Engineer: The target is a CoA-binding domain-containing protein from the FCB group: MKQTLVIGATTKEDRYSNRAIRALRSHKHPVIAFGQRAGTVLDVEIETEWNPNWDIETVTLYLGPQNQEGYIDKILALKPNRVIFNPGTENPEFIEKLRAAKIHPEIACTLVMLSVGTY

The starting nanobody, numbered sequentially rather than by an antibody scheme, is: QLQLQESGPGLVKPSETLSLTCTVSGGSVTSRHYIWGWIRQPPGKGLEWIGHILFGVGPIYNPSLENRVTISVDTSKNQFSLKLSSVTAADTAVYYCARDDAYSDGDGDFAVRGQGTLVTVSS

Structure prediction before any mutation:
Amino acid sequence: MKQTLVIGATTKEDRYSNRAIRALRSHKHPVIAFGQRAGTVLDVEIETEWNPNWDIETVTLYLGPQNQEGYIDKILALKPNRVIFNPGTENPEFIEKLRAAKIHPEIACTLVMLSVGTY
Amino acid sequence: QLQLQESGPGLVKPSETLSLTCTVSGGSVTSRHYIWGWIRQPPGKGLEWIGHILFGVGPIYNPSLENRVTISVDTSKNQFSLKLSSVTAADTAVYYCARDDAYSDGDGDFAVRGQGTLVTVSS
Repeated sequence: MKQTLVIGATTKEDRYSNRAIRALRSHKHPVIAFGQRAGTVLDVEIETEWNPNWDIETVTLYLGPQNQEGYIDKILALKPNRVIFNPGTENPEFIEKLRAAKIHPEIACTLVMLSVGTY
Repeated sequence: QLQLQESGPGLVKPSETLSLTCTVSGGSVTSRHYIWGWIRQPPGKGLEWIGHILFGVGPIYNPSLENRVTISVDTSKNQFSLKLSSVTAADTAVYYCARDDAYSDGDGDFAVRGQGTLVTVSS
């Protein structure tokens, strides 16, 4: 099963990560949502504890670069096929580490990719 | 220092379109670190989020209003705007433009905002 991990998940509908979870689910993508506060978005429970055994194809980041540091090694250890840097989340150091680990860094908007069919 | 200033008519007739502009100084509406939004406070009621926009991505609107709301950016004037169509007396409120972090741990409160402008919907 090819899962998407949404990092920065929230139940607040005014946030782009919430819209991303909803859009991913409307396109039938399996989603794991990870955030600071527990809650539910559609049929997805927000996880507050990191699980190193998640089976992840795509990570989509909804964290500003300064909040990514604690997740870099964790994401590398998950060995996803790609990590999407949504607008405003780009982190050159993290991108270099992803390339060194042969994980594709994609600078793109997840919502736009879903809407135009390039996800 | 960042400043946000609302401008627009204070009186709008029922069924017409409410139109407001927010002028941003000390920052850029094209920054992808921030969302630029509109909130309102009807008389005697709490704050209601109308919507906001992330440059390059597009707007998110309050579902109760989304069929009547347009938020857009004018990069040449460093402004963003609100249009709310088909207004009624229920749309009478103090309107604020506001800025929030786009990705602040999922907990935005739009604490950075303008002084507000009263818009009255009346014939």

Analyst: Every structure and binding outcome here is computed, and none is measured.

Engineer: What does I35D, in CDR1, do to the starting design?

Analyst: Predicted binding is reduced, so the starting design remains the reference, the best so far. Binder Ile35 rests against target Tyr16. Aspartate instead forms a salt bridge with target Arg15, while binder Asp107 loses its bridge to target Arg37. The new pairing may not repay the cost of taking a charge out of water.

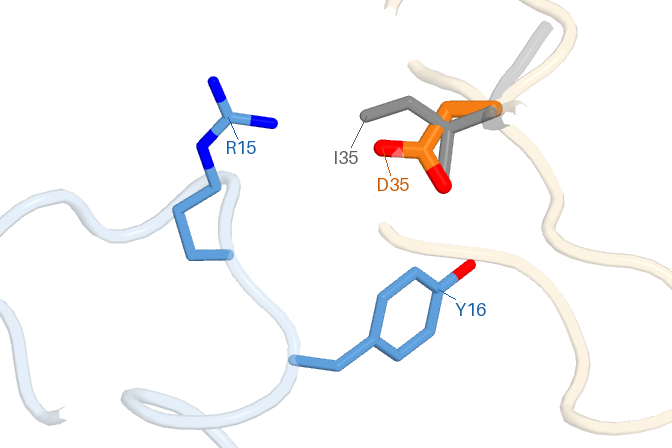
I35D is shown with target Arg15 and Tyr16, with the old side chain gray, the new one orange and target residues blue. Each close-up shows one of several predicted models, with close polar atoms joined by dashes; a bond that most other predictions lack is treated as absent in the text.

Engineer: How about L54D in CDR2, with Y103N and S104A in CDR3?

Analyst: Predicted affinity is far lower, and the candidate cannot be placed reliably. In the reference, binder Leu54 lies against target Tyr16, and binder Tyr103 against target Tyr62, Leu63 and Pro87 through Thr89. Binder Ser104 has no consistent partner. Small polar replacements probably sacrifice that packing, though no single substitution can be blamed.

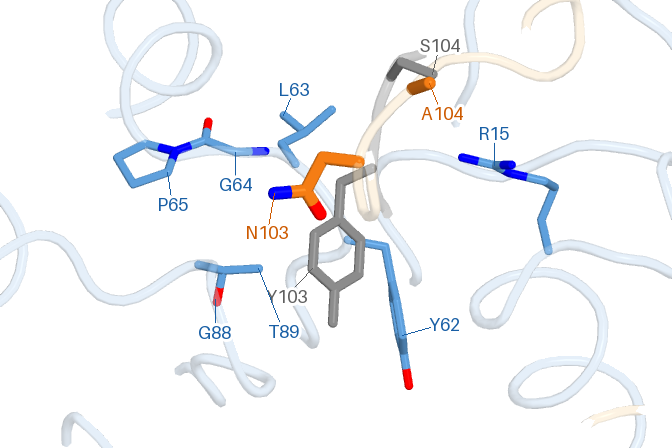
Y103N and S104A are laid onto the reference pose, near target Arg15, Tyr62, Leu63 and Gly88.

Engineer: What happens with R32N, I60W and D107E, one in each CDR?

Analyst: Predicted binding is greatly reduced. Binder Asn32 still touches target Pro87 but lacks arginine's salt bridge to target Glu90. Binder Trp60 gains a hydrogen bond to the target's Glu13 backbone and gives up isoleucine's contact with target Tyr16. Binder Glu107 pairs with target Arg37 but no longer with Lys12. Any of these changes could contribute.

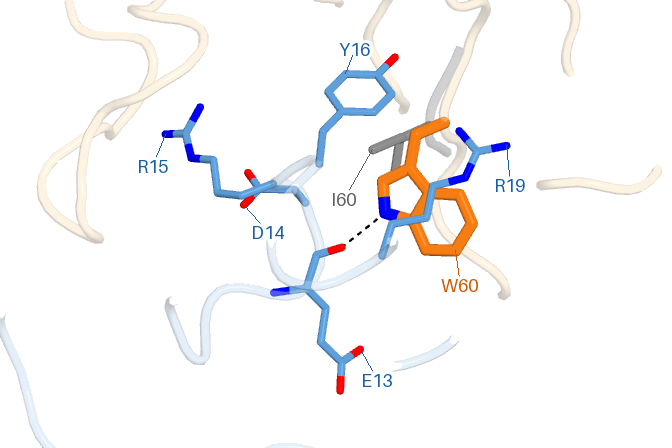
I60W is shown with target Glu13, Asp14, Tyr16 and Arg19.

Engineer: And I35D together with P59S in CDR2 and A102K in CDR3?

Analyst: This candidate has much lower predicted affinity, with no dependable pose. Binder Pro59 and Ala102 only graze target Tyr16 and Arg15, respectively, in the reference. Lysine might be repelled by that arginine, and I35D is already unfavorable alone, but their shares cannot be separated.

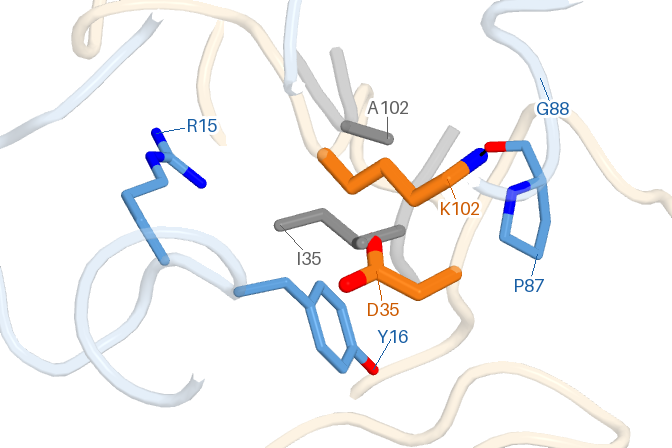
A102K and I35D are shown with target Arg15, Tyr16, Pro87 and Gly88.

Engineer: How does S104N fare alone in CDR3?

Analyst: Predicted binding is essentially unchanged, and the reference stays. Binder Ser104 makes no lasting contact, and asparagine merely brushes target Arg15 and Asn67. Exchanging polar side chains at such a loosely engaged position appears to matter little.

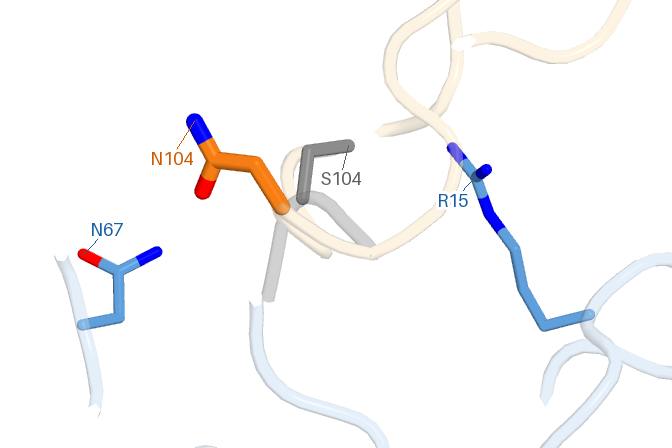
S104N is shown with target Arg15 and Asn67.

Engineer: What about reversing a CDR3 charge with D109R?

Analyst: Predicted binding is improved, making this the new reference. Binder Asp109 has no regular partner, whereas arginine forms a salt bridge with target Asp14, despite lying near the positive target Arg15. Binder Asp105 also gains a salt bridge and a backbone hydrogen bond to target Arg37. These gains plausibly outweigh the nearby like charge and the loss of binder Ile35's contact with target Tyr16.

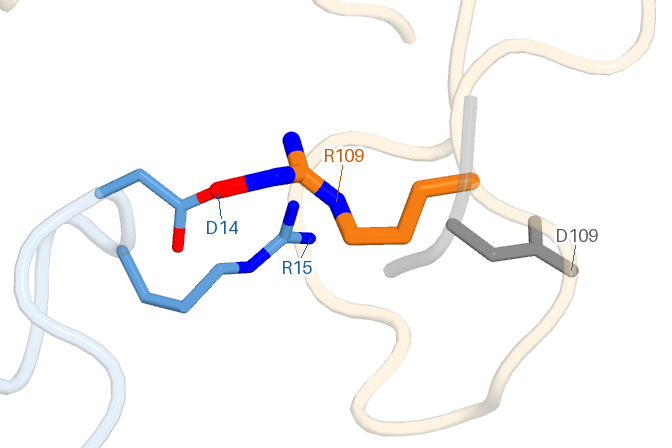
D109R is shown with target Asp14 and Arg15.

Engineer: With D109R carried forward, what does R32T do in CDR1?

Analyst: Predicted affinity is higher, and R32T joins the reference. Threonine keeps the contact with target Pro87 and trades the salt bridge to target Glu90 for a hydrogen bond to the target's Gly88 backbone. Binder Ile35 also returns to target Tyr16. A short polar side chain may suit this loop better than a long, flexible one.

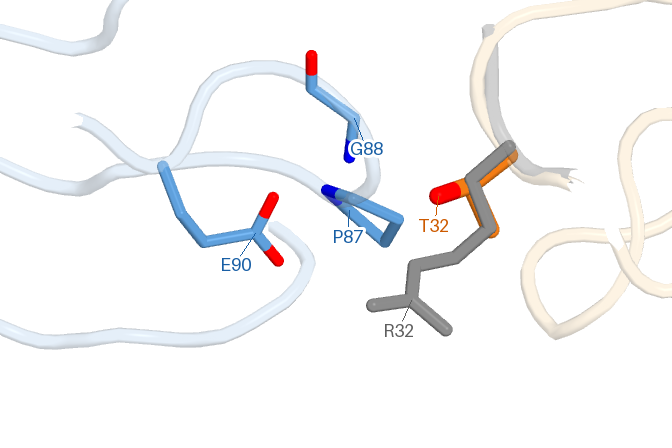
R32T is shown with target Pro87, Gly88 and Glu90.

Engineer: What comes of L54W in CDR2?

Analyst: Predicted binding is sharply reduced. Tryptophan retains leucine's packing and backbone hydrogen bond with target Tyr16, and also reaches target Pro87. Binder His33 now meets target Gly88, while binder Ile35 leaves Tyr16. These contacts do not explain so large a drop, although the bulky ring may strain the fit.

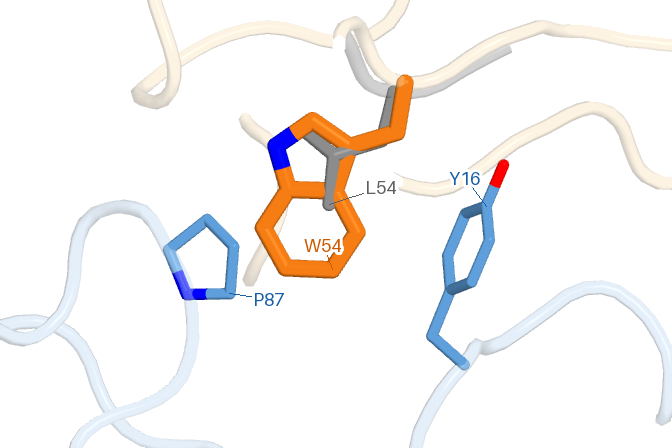
L54W is shown with target Tyr16 and Pro87.

Engineer: Suppose I60W in CDR2 comes with D107Q and G108E in CDR3?

Analyst: Predicted affinity is far lower, and no reliable arrangement emerges. In the reference, binder Ile60 sits against target Asp14, Tyr16 and Arg19, binder Asp107 pairs with target Lys12, and binder Gly108 skims target Lys12 and Arg15. Neutral glutamine cannot keep that salt bridge. Both candidates containing I60W fare badly, but both also replace Asp107, so the cause remains open.

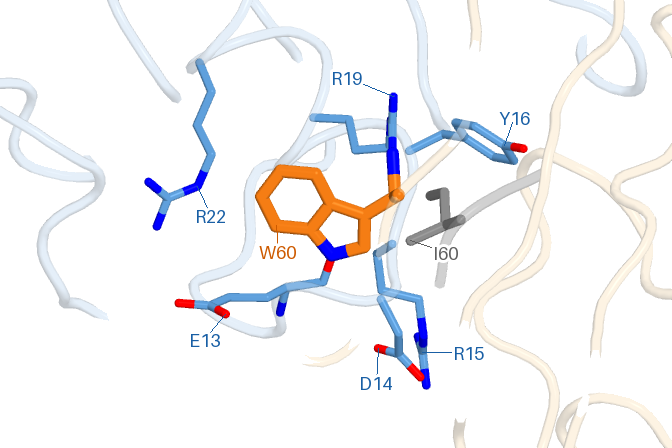
I60W is shown with target Glu13, Asp14, Tyr16, Arg19 and Arg22.

Engineer: And G108D by itself in CDR3?

Analyst: That leaves predicted binding about the same, so glycine stays. The aspartate finds no stable partner. Binder Arg109 settles against target Arg15, while binder Asp100 and Asp101 lose their bonds to it and binder Ile35 loses target Tyr16. Those interactions seem either dispensable or compensated.

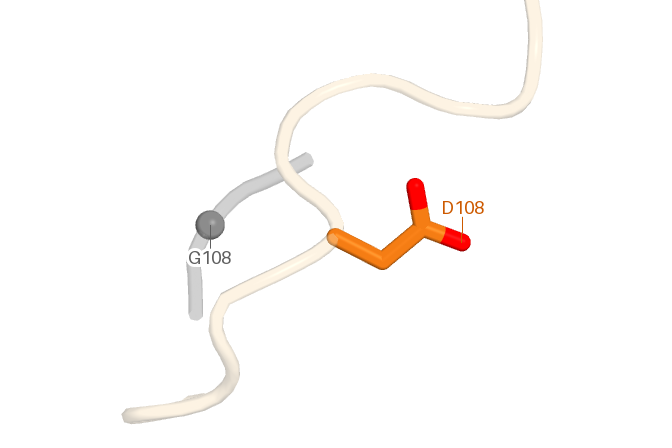
G108D is shown with the old binder laid onto the new pose and no target residue close enough to draw.

Engineer: What is the result of L54Q in CDR2, with D105L and G106S in CDR3?

Analyst: Predicted binding is improved, and all three enter the reference. Binder Gln54 preserves leucine's interactions with target Tyr16 and adds a hydrogen bond to the target's Pro87 backbone, which leucine's side chain cannot make. Binder position 105 trades a backbone hydrogen bond to target Arg37 for packing against target Gln36. The backbone hydrogen bond from binder position 106 moves from target Lys12 to Arg15.

Binder Asp107 also regains target Arg37, while binder Ile35, Asp100 and Asp101 lose their contacts with target Tyr16 and Arg15. The added polar bonds may explain the gain, but no substitution earns the credit alone.

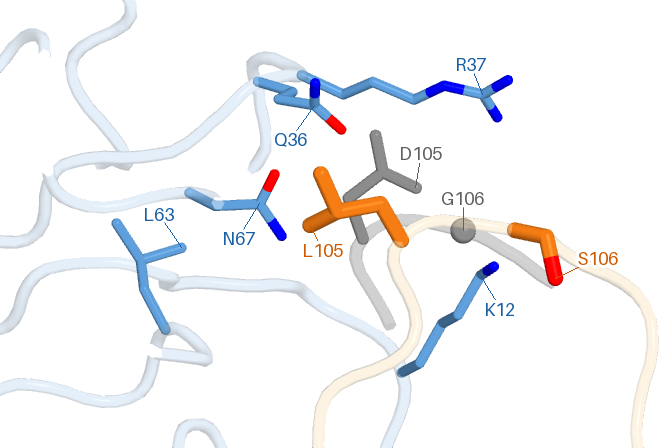
D105L and G106S are shown with target Lys12, Gln36, Arg37, Leu63 and Asn67.

Engineer: From that reference, how does V57L in CDR2 compare?

Analyst: Its predicted affinity is much lower. Binder Val57 nestles against target Tyr16, Pro87 and Cys109, and leucine loses the proline. Binder His52 also comes off target Tyr16, and binder Ser106 loses its hydrogen bond to target Arg15. Both side chains are hydrophobic, so valine's compact, branched shape is probably what matters.

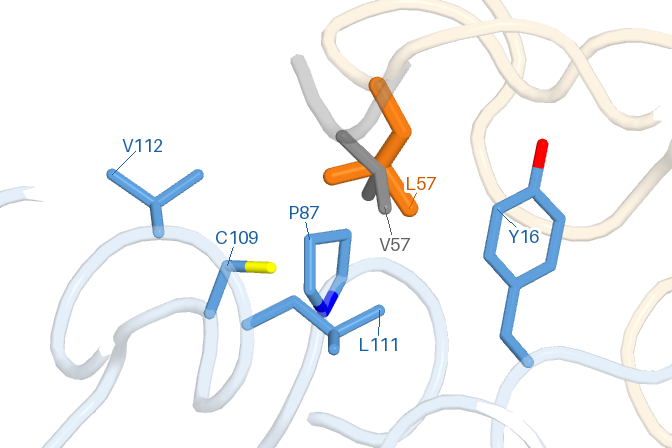
V57L is shown with target Tyr16, Pro87, Cys109, Leu111 and Val112.

Engineer: What does Y103R do in CDR3?

Analyst: It greatly reduces predicted binding and leaves the pose uncertain. Binder Tyr103 spans two target loops, Tyr62 through Gly64 and Pro87 through Thr89, and hydrogen-bonds to the Pro87 backbone. Arginine is long, but its flexible, charged side chain probably cannot reproduce an aromatic ring's fit there.

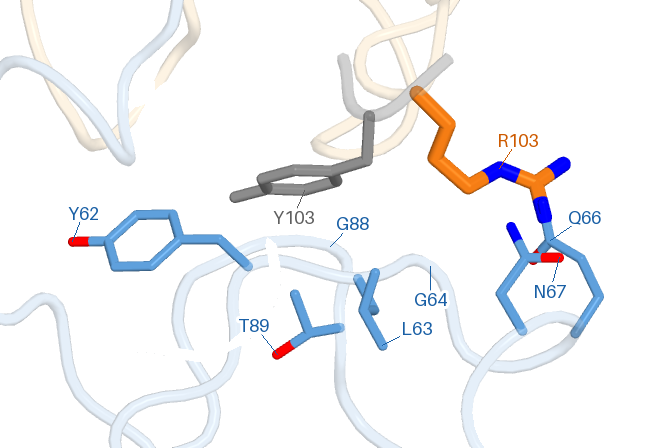
Y103R is laid onto the reference pose, near target Tyr62, Leu63, Gly64, Gly88 and Thr89.

Engineer: And D107P, in the same loop?

Analyst: Predicted affinity is far lower. Binder Asp107 forms salt bridges with target Lys12 and Arg37, whereas proline holds no steady contact. Neighboring Ser106 also loses its backbone hydrogen bond to target Arg15. Losing the charge is a likely cause, and proline's restricted backbone may also reshape the loop.

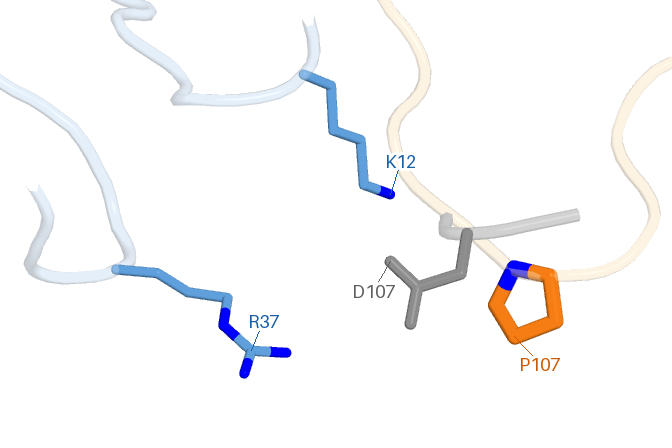
D107P is shown with target Lys12 and Arg37.

Engineer: How does the candidate with Y103A in CDR3 fare?

Analyst: Predicted binding is strongly reduced. Of tyrosine's partners, alanine keeps only target Leu63, and binder Asp107 loses target Arg37. Binder Leu105 gains contact with Leu63 and binder Ile35 with target Tyr16, apparently without making up the difference. Since alanine adds no charge, this suggests that tyrosine's own packing and hydrogen bonding are what is missed.

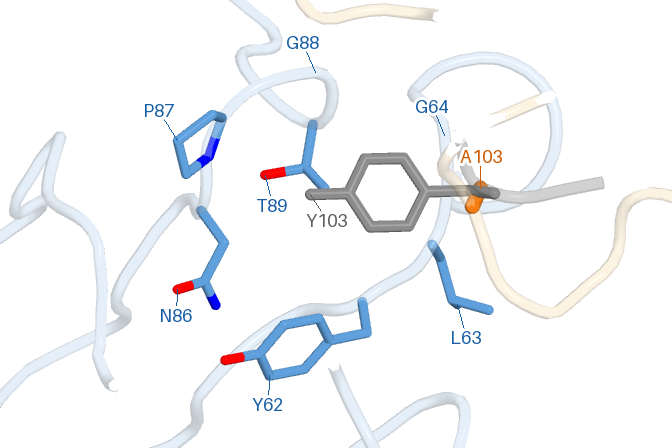
Y103A is shown with target Tyr62 through Gly64 and Asn86 through Thr89.

Engineer: What about L105Q in CDR3?

Analyst: Predicted binding is effectively unchanged, and leucine stays. Binder Leu105 leans on target Gln36, while glutamine only lightly touches target Gln36 and Leu63. That packing therefore seems to contribute little.

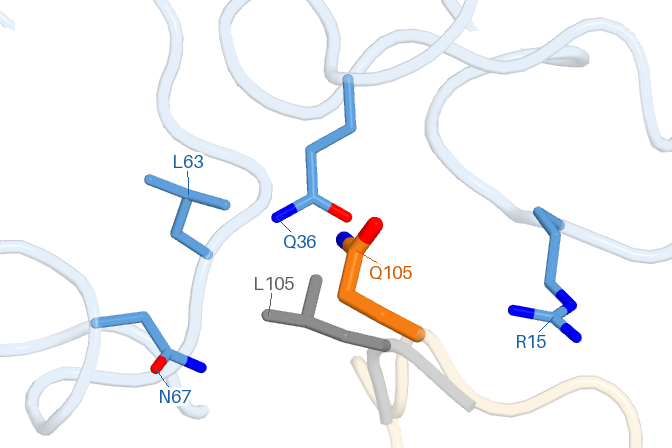
L105Q is shown with target Arg15, Gln36, Leu63 and Asn67.

Engineer: Which design is best overall?

Analyst: The one carrying R32T, L54Q, D105L, G106S and D109R. Its predicted affinity is far higher than the starting design's, and its interface is modelled with confidence. Its sequence is: QLQLQESGPGLVKPSETLSLTCTVSGGSVTSTHYIWGWIRQPPGKGLEWIGHIQFGVGPIYNPSLENRVTISVDTSKNQFSLKLSSVTAADTAVYYCARDDAYSLSDGRFAVRGQGTLVTVSS

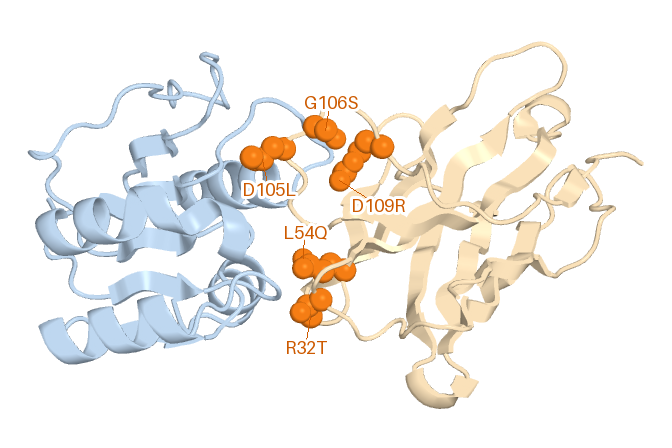
The whole final complex is shown with the target pale blue, the binder pale orange and side chains that differ from the start as orange spheres.

Engineer: What does this target want from a binder?

Analyst: The predictions favor tyrosine at binder position 103, spanning the target loops around Leu63 and Pro87. They also favor modestly sized CDR2 side chains around target Tyr16: valine at 57, and glutamine or leucine at 54. Binder His52, Gly58 and Ile60 complete that patch, and framework Trp49 meets target Asp14, though none of these is tested alone.

Around that core, the predictions favor complementary charges, with binder Asp107 facing target Lys12 and Arg37, and binder Arg109 facing target Asp14. A salt bridge is not automatically a gain, however: at binder position 32, a threonine bonding to the target backbone is preferred to arginine. Binder positions 104, 105 and 108 tolerate the single polar substitutions tried.

In the binder, the predictions argue against replacing Tyr103, putting tryptophan at 54 or leucine at 57, introducing aspartate at 35, or exchanging Asp107 for proline.